An aspartate on a helix of dynein light chain from Eucestoda, the tapeworms, offers a negative charge to any binder that approaches it. The same site includes an exposed strand edge and a stretch of loop, and the binder here is a nanobody. All structures and outcomes below are computed predictions, plausible but untested by experiment.

Target sequence: MPHAKAYVKQADMLDQMQQEAVNHAYEALHCNTQYMDIAKHLRTHFDHCYGPSWSCVVGKDFGTSFAYEKKHLISFELKGYTFLLFRGA

Starting nanobody: DVQLVESGGGLVQPGGSLRLSCAASGFTFSSYNMGWFRQAPGKEREFIGAIGPNGLLFYYAISERGRFTISRDNSKNTLYLQMNSLRPEDTAVYYCAAAGRGGHGPESASEYDYWGQGTLVTVSS

Structure prediction before any mutation:
Amino acid sequence: MPHAKAYVKQADMLDQMQQEAVNHAYEALHCNTQYMDIAKHLRTHFDHCYGPSWSCVVGKDFGTSFAYEKKHLISFELKGYTFLLFRGA
Amino acid sequence: DVQLVESGGGLVQPGGSLRLSCAASGFTFSSYNMGWFRQAPGKEREFIGAIGPNGLLFYYAISERGRFTISRDNSKNTLYLQMNSLRPEDTAVYYCAAAGRGGHGPESASEYDYWGQGTLVTVSS
Repeated sequence: MPHAKAYVKQADMLDQMQQEAVNHAYEALHCNTQYMDIAKHLRTHFDHCYGPSWSCVVGKDFGTSFAYEKKHLISFELKGYTFLLFRGA
Repeated sequence: DVQLVESGGGLVQPGGSLRLSCAASGFTFSSYNMGWFRQAPGKEREFIGAIGPNGLLFYYAISERGRFTISRDNSKNTLYLQMNSLRPEDTAVYYCAAAGRGGHGPESASEYDYWGQGTLVTVSS
């Protein structure tokens, strides 16, 4: 598995799901170059493993506001990018 | 018996540095989130930061990000806290703590199953 350090900014999520999000974000960065493709890679993985309706934002500097399903949100920094992953309410 | 034993506390001048250690035994160290908390006299226990089981996920209180660095060595069952640019406001008892899997994040003291006895850090001229 990848050994990149990640800095969790906000989490309302089970510990093992947090680790899975970071691991697959690392893979998404290695497999893709465009922000939308990186976000899609991570989001579709979570849709597959945990069921719909996940959303993912990848970028450097952004604000967000949304409702989300309790226990299904994480935001973290990895390799200079900010990731936000959550399941819609 | 689970034990967490902090060491490395002491007296240091403002602007100085200290490295705290936490020796762990009695549980599978590499399976636990590990955290640092502190408590100043007359104040509530305050979250400093935490590190995930494999040493790759980091959690820091916003106010401490940049001055304090958490690390772990799973081969030695030891957690570390490197503290730089110390200020008198950092004077507190520093606690090591361990949280098992299945928790909901490491910032709340209530998520931690095991606690050390604490080590006193005094920052004063």

Numbering runs sequentially along each chain, without an antibody scheme. The aspartate is target D15, which starts out hydrogen bonded to binder N33 in CDR1 and to the CDR3 backbone. CDR2 pairs with the target strand at A6 and V8. Each step applies one or more swaps to the best design so far.

## Step 1: F58E

In CDR2, binder F58 rests against target K5 and Y7 while its backbone hydrogen bonds with A6 and V8. With F58E, binding is probably looser than in the starting design.

The variant cannot be placed reliably on the target. Glutamate might seem a good partner for K5, but losing the nonpolar cover over K5 and Y7 likely costs more than the charge returns.

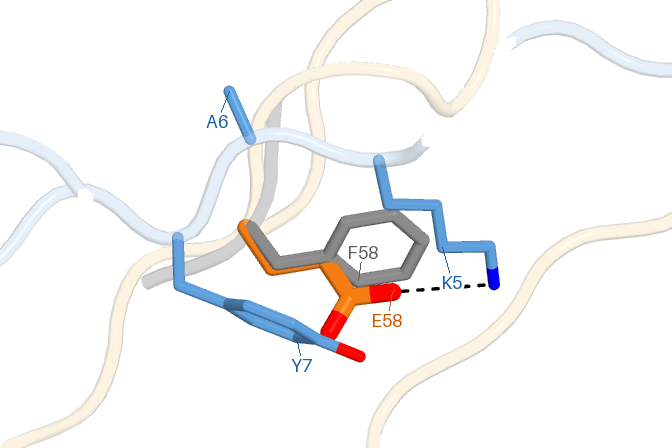
F58E beside target K5, A6 and Y7, with the old side chain gray, the new one orange and target residues blue. Each close-up shows one of several predicted models, with close polar atoms joined by dashes; some don't hold up in repeat predictions, and the text doesn't count them.

## Step 2: Y59T

Next along CDR2, binder Y59 leans on target V8 and hydrogen bonds to Q18. Y59T is predicted to make binding weaker.

No dependable bound structure emerges. Threonine keeps a hydroxyl, but is probably too short to reach from the target's strand to its helix.

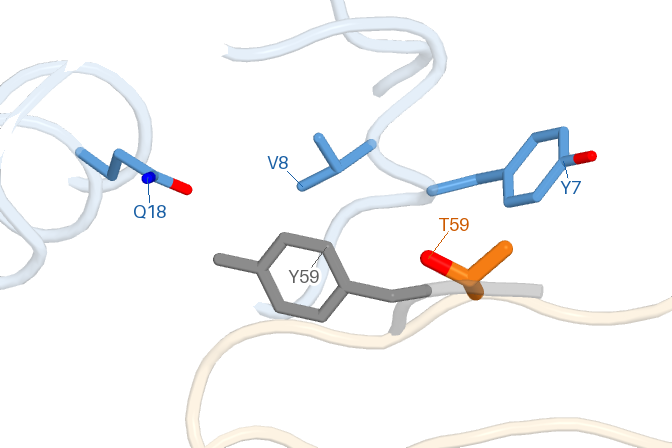
Y59T with target Y7, V8 and Q18.

## Step 3: F58Q/R101S

This step replaces binder F58, lying over target K5 and Y7, and CDR3 residue R101, which grazes target Q16. For binding to the target, F58Q/R101S is expected to be harmful, so the starting design stays.

The binding geometry is uncertain, and neither swap can be blamed alone. Still, the result fits the idea that position 58 prefers a nonpolar side chain.

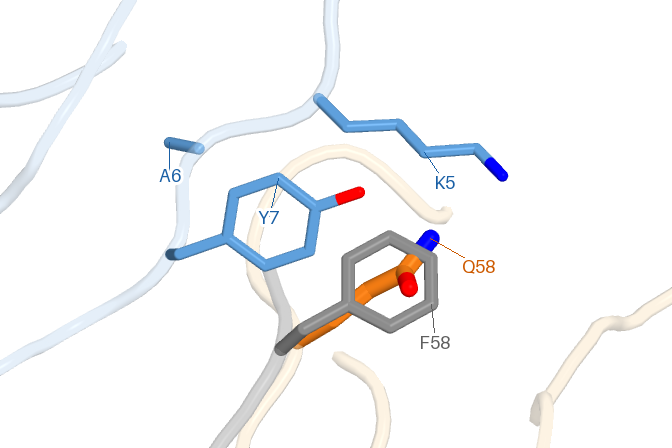
F58Q with target K5, A6 and Y7.

## Step 4: R101P/H104G

In CDR3, binder R101 brushes target Q16 and binder H104 sits against target K71. R101P/H104G is predicted to bind more tightly than the starting design, and both swaps carry forward.

P101 lightly touches target D15, G104 skims target M13, L14, D15 and K71, and the backbone of binder G102 gains a hydrogen bond to D15. Proline restricts a backbone while glycine permits unusual turns, so together they may shape the loop to this surface.

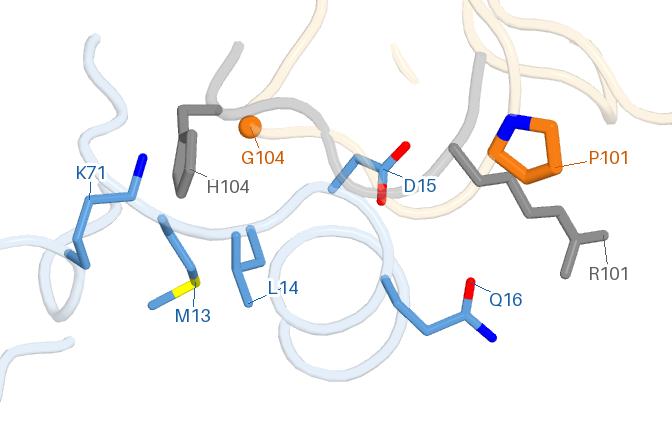
R101P/H104G with target M13, L14, D15, Q16 and K71.

## Step 5: Y59F/E107D

Binder Y59 contacts target V8 and Q18 and hydrogen bonds to the latter, while E107 in CDR3 just reaches target A11. Y59F/E107D makes computed binding much weaker.

The variant has no trustworthy placement. Phenylalanine keeps the ring but lacks the hydroxyl, so a lost bond to Q18 is a plausible cause, although shortening residue 107 may contribute.

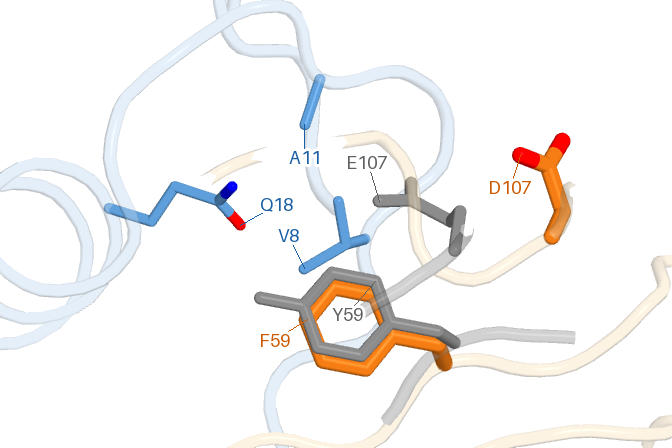
Y59F/E107D with target V8, A11 and Q18.

## Step 6: E111R

Binder E111, in CDR3, has no lasting contact with the target. Reversing its charge with E111R is predicted to benefit binding, and the swap is kept.

R111 forms a salt bridge with target D15. Binder N54 gains a hydrogen bond to target Q19, and the backbone pairing with D15 shifts from binder G103 to G102. The likely gain comes from replacing a charge that repels the aspartate with one that attracts it.

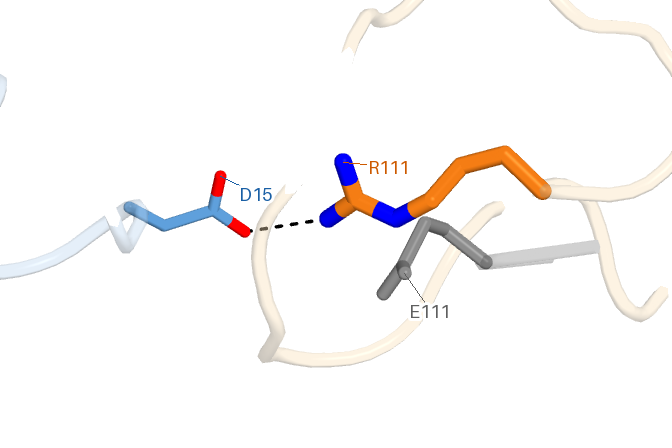
E111R with target D15.

## Step 7: N54L/L57H

In CDR2, binder N54 hydrogen bonds to target Q19, and binder L57 nestles among target V8, Q18, Q19 and V22. N54L/L57H is predicted to bind far more loosely than the best design so far.

No convincing complex results. Leucine cannot supply asparagine's side-chain hydrogen bond, and polar histidine probably suits the space between the valines poorly. Either swap could account for the loss.

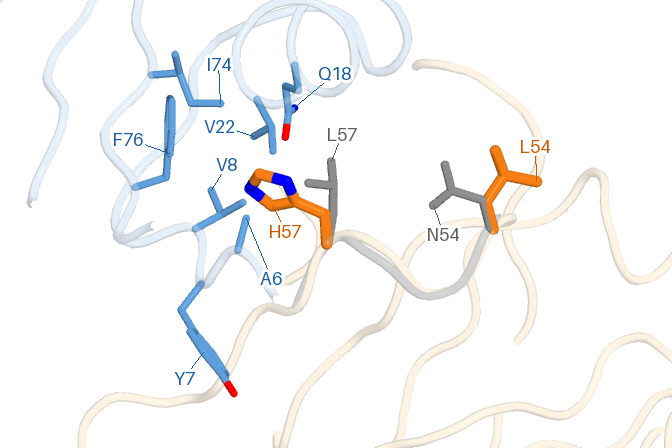
N54L/L57H laid onto the earlier design's pose, with target residues including V8, Q18 and V22.

## Step 8: R111K

Binder R111 holds the salt bridge to target D15, and R111K preserves its positive charge. The swap makes modelled binding weaker.

K111 loses the bridge and lies near the like charge of target K71. New contacts from binder L56 to target H3 and K5, and a backbone bond from binder G105 to target A11, do not compensate. Arginine's longer reach and broad hydrogen-bonding tip seem to matter along with its charge.

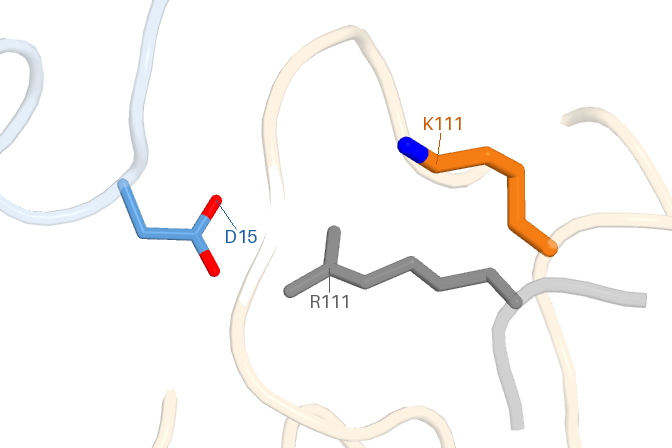
R111K with target D15.

## Step 9: F58L

Binder F58 still covers target K5 and Y7 from its place in the paired strand. For binding to the target, F58L is computed to be beneficial, and it joins the best design so far.

L58 touches the same residues and keeps the backbone bonds to target A6 and V8, so the contacts do not explain the gain. A smaller, more flexible nonpolar group may simply fit more comfortably.

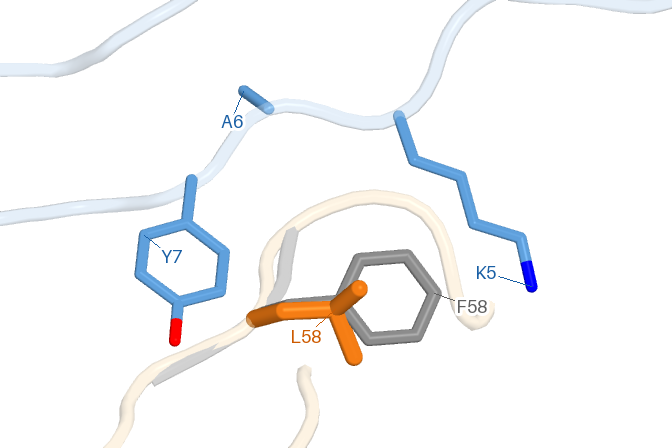
F58L with target K5, A6 and Y7.

## Step 10: L58E

Binder L58 now lies against target K5 and Y7. With L58E, predicted binding is looser than in the best design so far.

E58 makes a salt bridge with K5 and retains both the Y7 contact and the strand pairing. However, binder G104 loses a backbone bond to target M13 that is present in the leucine design. A surface salt bridge may not repay the cost of drawing a carboxylate partly out of water.

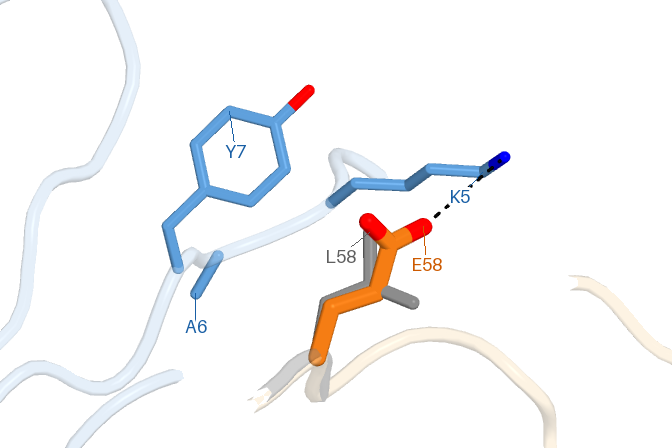
L58E with target K5, A6 and Y7.

## Step 11: L58I

L58I exchanges the binder's leucine, against target K5 and Y7, for its isomer. The swap is expected to make binding weaker.

I58 keeps the local contacts, while binder G55 gains a backbone hydrogen bond to K5 and binder G104 loses its bond to target M13. Isoleucine branches closer to the backbone, which may nudge the nanobody's seating. Shape appears to count as well as nonpolar character.

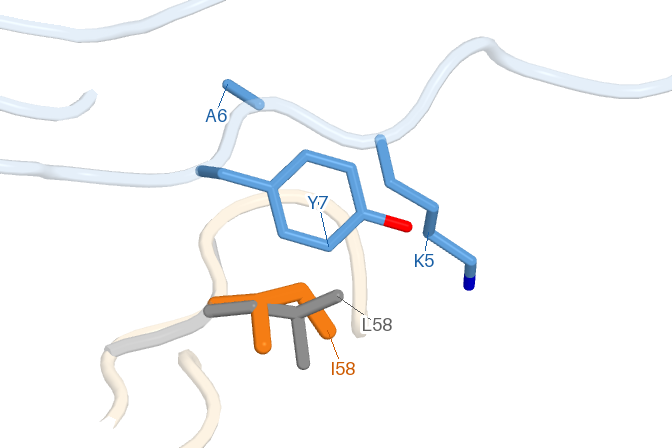
L58I with target K5, A6 and Y7.

## Step 12: R111W

R111W puts a large aromatic ring where the binder's arginine pairs with target D15. For binding to the target, this is predicted to be very harmful.

W111 only grazes D15, and the backbone bonds from binder G102 to D15 and from binder G104 to target M13 disappear, although binder G55 gains a bond to target K5. The salt bridge probably helps hold the rest of CDR3 in place, a job that neutral bulk cannot do.

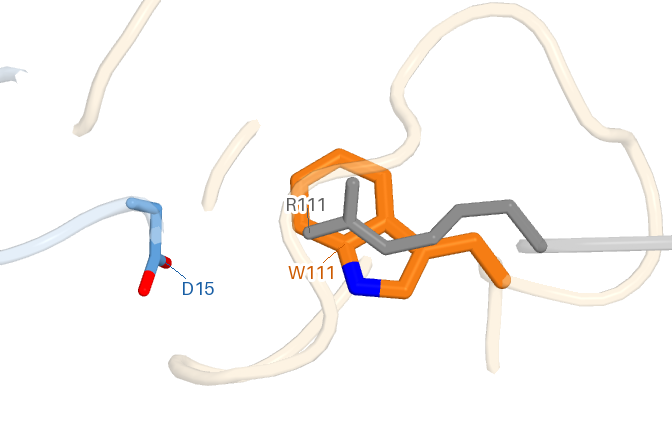
R111W with target D15.

## Step 13: G52N/G103V

Binder G52 in CDR2 makes no consistent contact, and G103 in CDR3 only skims target M13, L14, D15 and K71. G52N/G103V is modelled as binding more tightly than the best design so far, and both swaps carry forward.

N52 hydrogen bonds to target Q19, while V103 settles against target M13, L14 and K71. Each seems to use space that glycine leaves empty, with an amide facing an amide and valine facing largely nonpolar chains. Their separate shares are unknown.

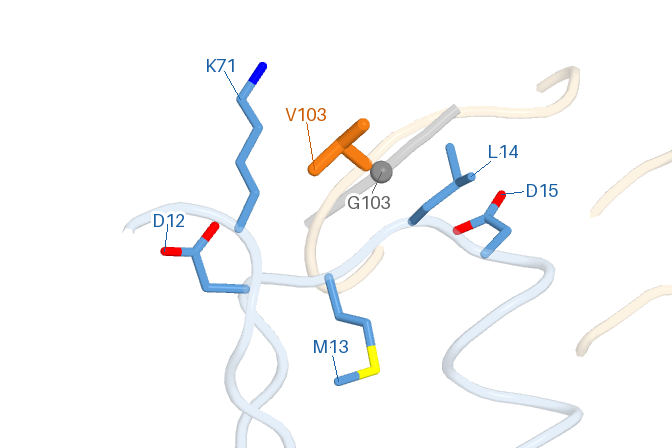
G103V with target D12, M13, L14, D15 and K71.

## Step 14: V103G/G104N

Binder V103 presses against target M13, L14 and K71, and the backbone of binder G104 bonds to target M13 and Q18. V103G/G104N makes predicted binding weaker.

G103 pairs with the backbone of target D15 and N104 rests on K71, while binder G102 and G105 lose their backbone pairing with target D15 and A11, respectively. The loop apparently shifts, perhaps through both the missing valine and the added side chain at 104.

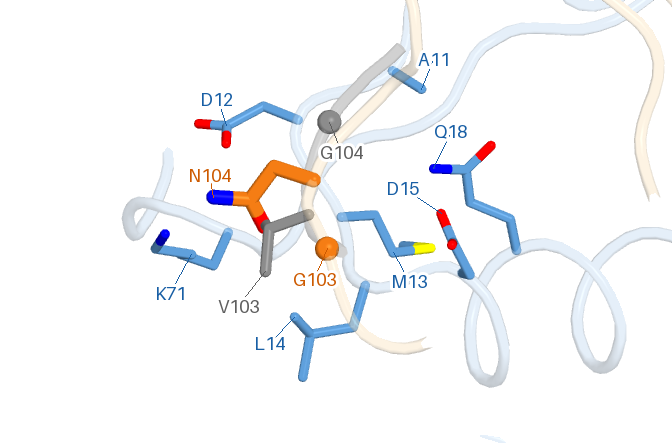
V103G/G104N with target residues including A11, M13, D15 and K71.

## Step 15: G104P

Binder G104 reaches target M13 and Q18 through its backbone. For binding to the target, G104P is computed to be strongly detrimental.

P104 makes no stable contact, binder V103 leaves target M13 and L14, and binder G102 loses its backbone pairing with target D15. Proline has no amide hydrogen to donate and cannot adopt many of glycine's angles, so it likely disrupts the whole turn.

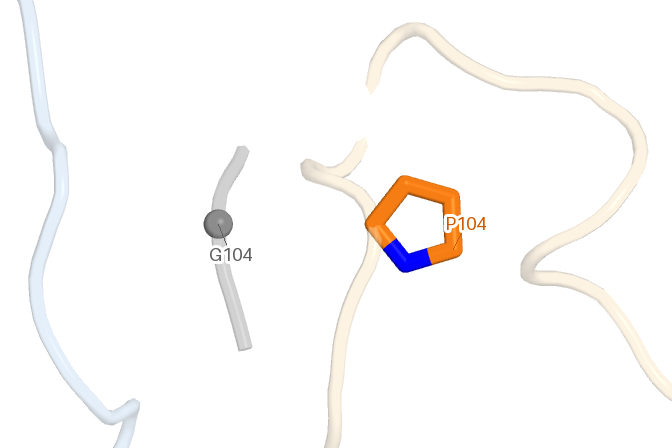
G104P, with the old binder laid onto the new pose.

## Step 16: G100K/G102R

In CDR3, binder G100 lightly touches target D15, and binder G102 hydrogen bonds to it through the backbone. G100K/G102R is expected to bind more loosely than the best design so far.

Neither new charge forms a salt bridge. K100 has no persistent partner, and R102 keeps only part of the backbone bonding to D15. Binder P101 gains contact with D15, but binder V103 loses target M13. Positive charge near the aspartate seems useful only when the geometry allows pairing.

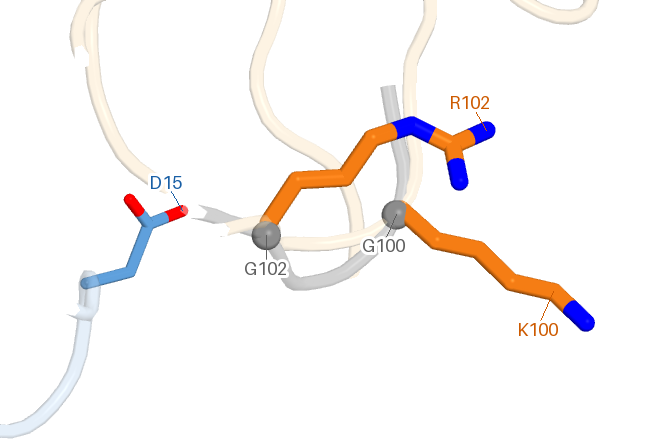
G100K/G102R with target D15.

## Step 17: N52E/L56H

In CDR2, binder N52 hydrogen bonds to target Q19, while binder L56 lies against target H3 and pairs with the backbone of A6. N52E/L56H is predicted to make binding much weaker.

With no reliable bound arrangement, the cause is uncertain. Glutamate brings negative charge toward the helix bearing target D15, and histidine replaces a nonpolar side chain on the paired strand. Either could hurt.

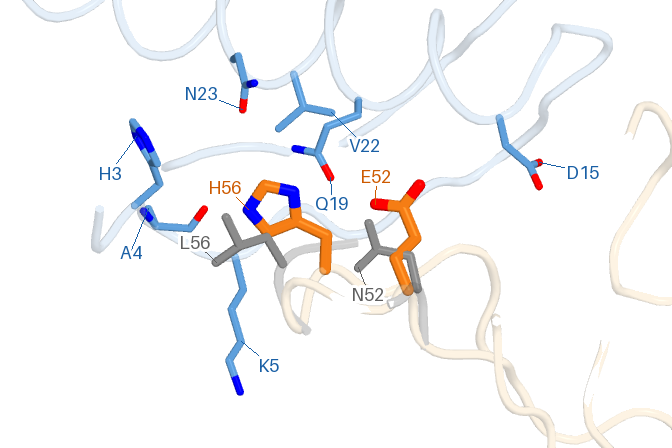
N52E/L56H laid onto the earlier design's pose, with target residues including H3, D15 and Q19.

## What this target wants

The best design overall comes from step 13. It carries G52N/F58L/R101P/G103V/H104G/E111R, has a confidently modelled interface, and is predicted to bind far better than the start.

Final nanobody: DVQLVESGGGLVQPGGSLRLSCAASGFTFSSYNMGWFRQAPGKEREFIGAINPNGLLLYYAISERGRFTISRDNSKNTLYLQMNSLRPEDTAVYYCAAAGPGVGGPESASRYDYWGQGTLVTVSS

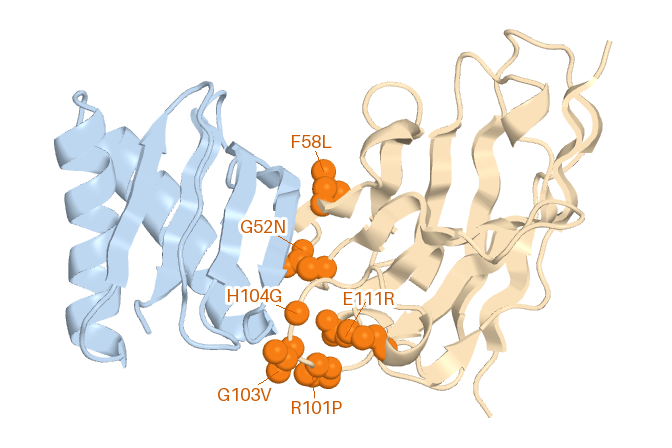
The final complex, with the target pale blue, the binder pale orange and side chains that differ from the start as orange spheres.

The predictions favor a CDR2 that pairs with the target strand at A6 and V8 and presents nonpolar side chains at binder positions 56 to 58, with leucine the best tried at 58. Along the helix they favor neutral hydrogen-bonding partners: binder Y59 for target Q18, and binder N52 and N54 for target Q19. Framework residues Y60 and R65, never varied here, rest against target Y7, and R65 forms a salt bridge with target E77.

At target D15, where binder N33 keeps its hydrogen bond, the predictions favor arginine at binder position 111. They also favor a close-fitting CDR3, with proline at 101, glycines at 102, 104 and 105 for backbone bonding, and valine at 103 against target M13, L14 and K71.

They argue against polar residues or isoleucine at 58, replacing the tyrosine at 59, proline at 104, and glutamate, lysine or tryptophan at 111. Paired swaps add more tentative warnings against an acid at 52, histidine at 56 or 57, and long basic side chains at 100 and 102.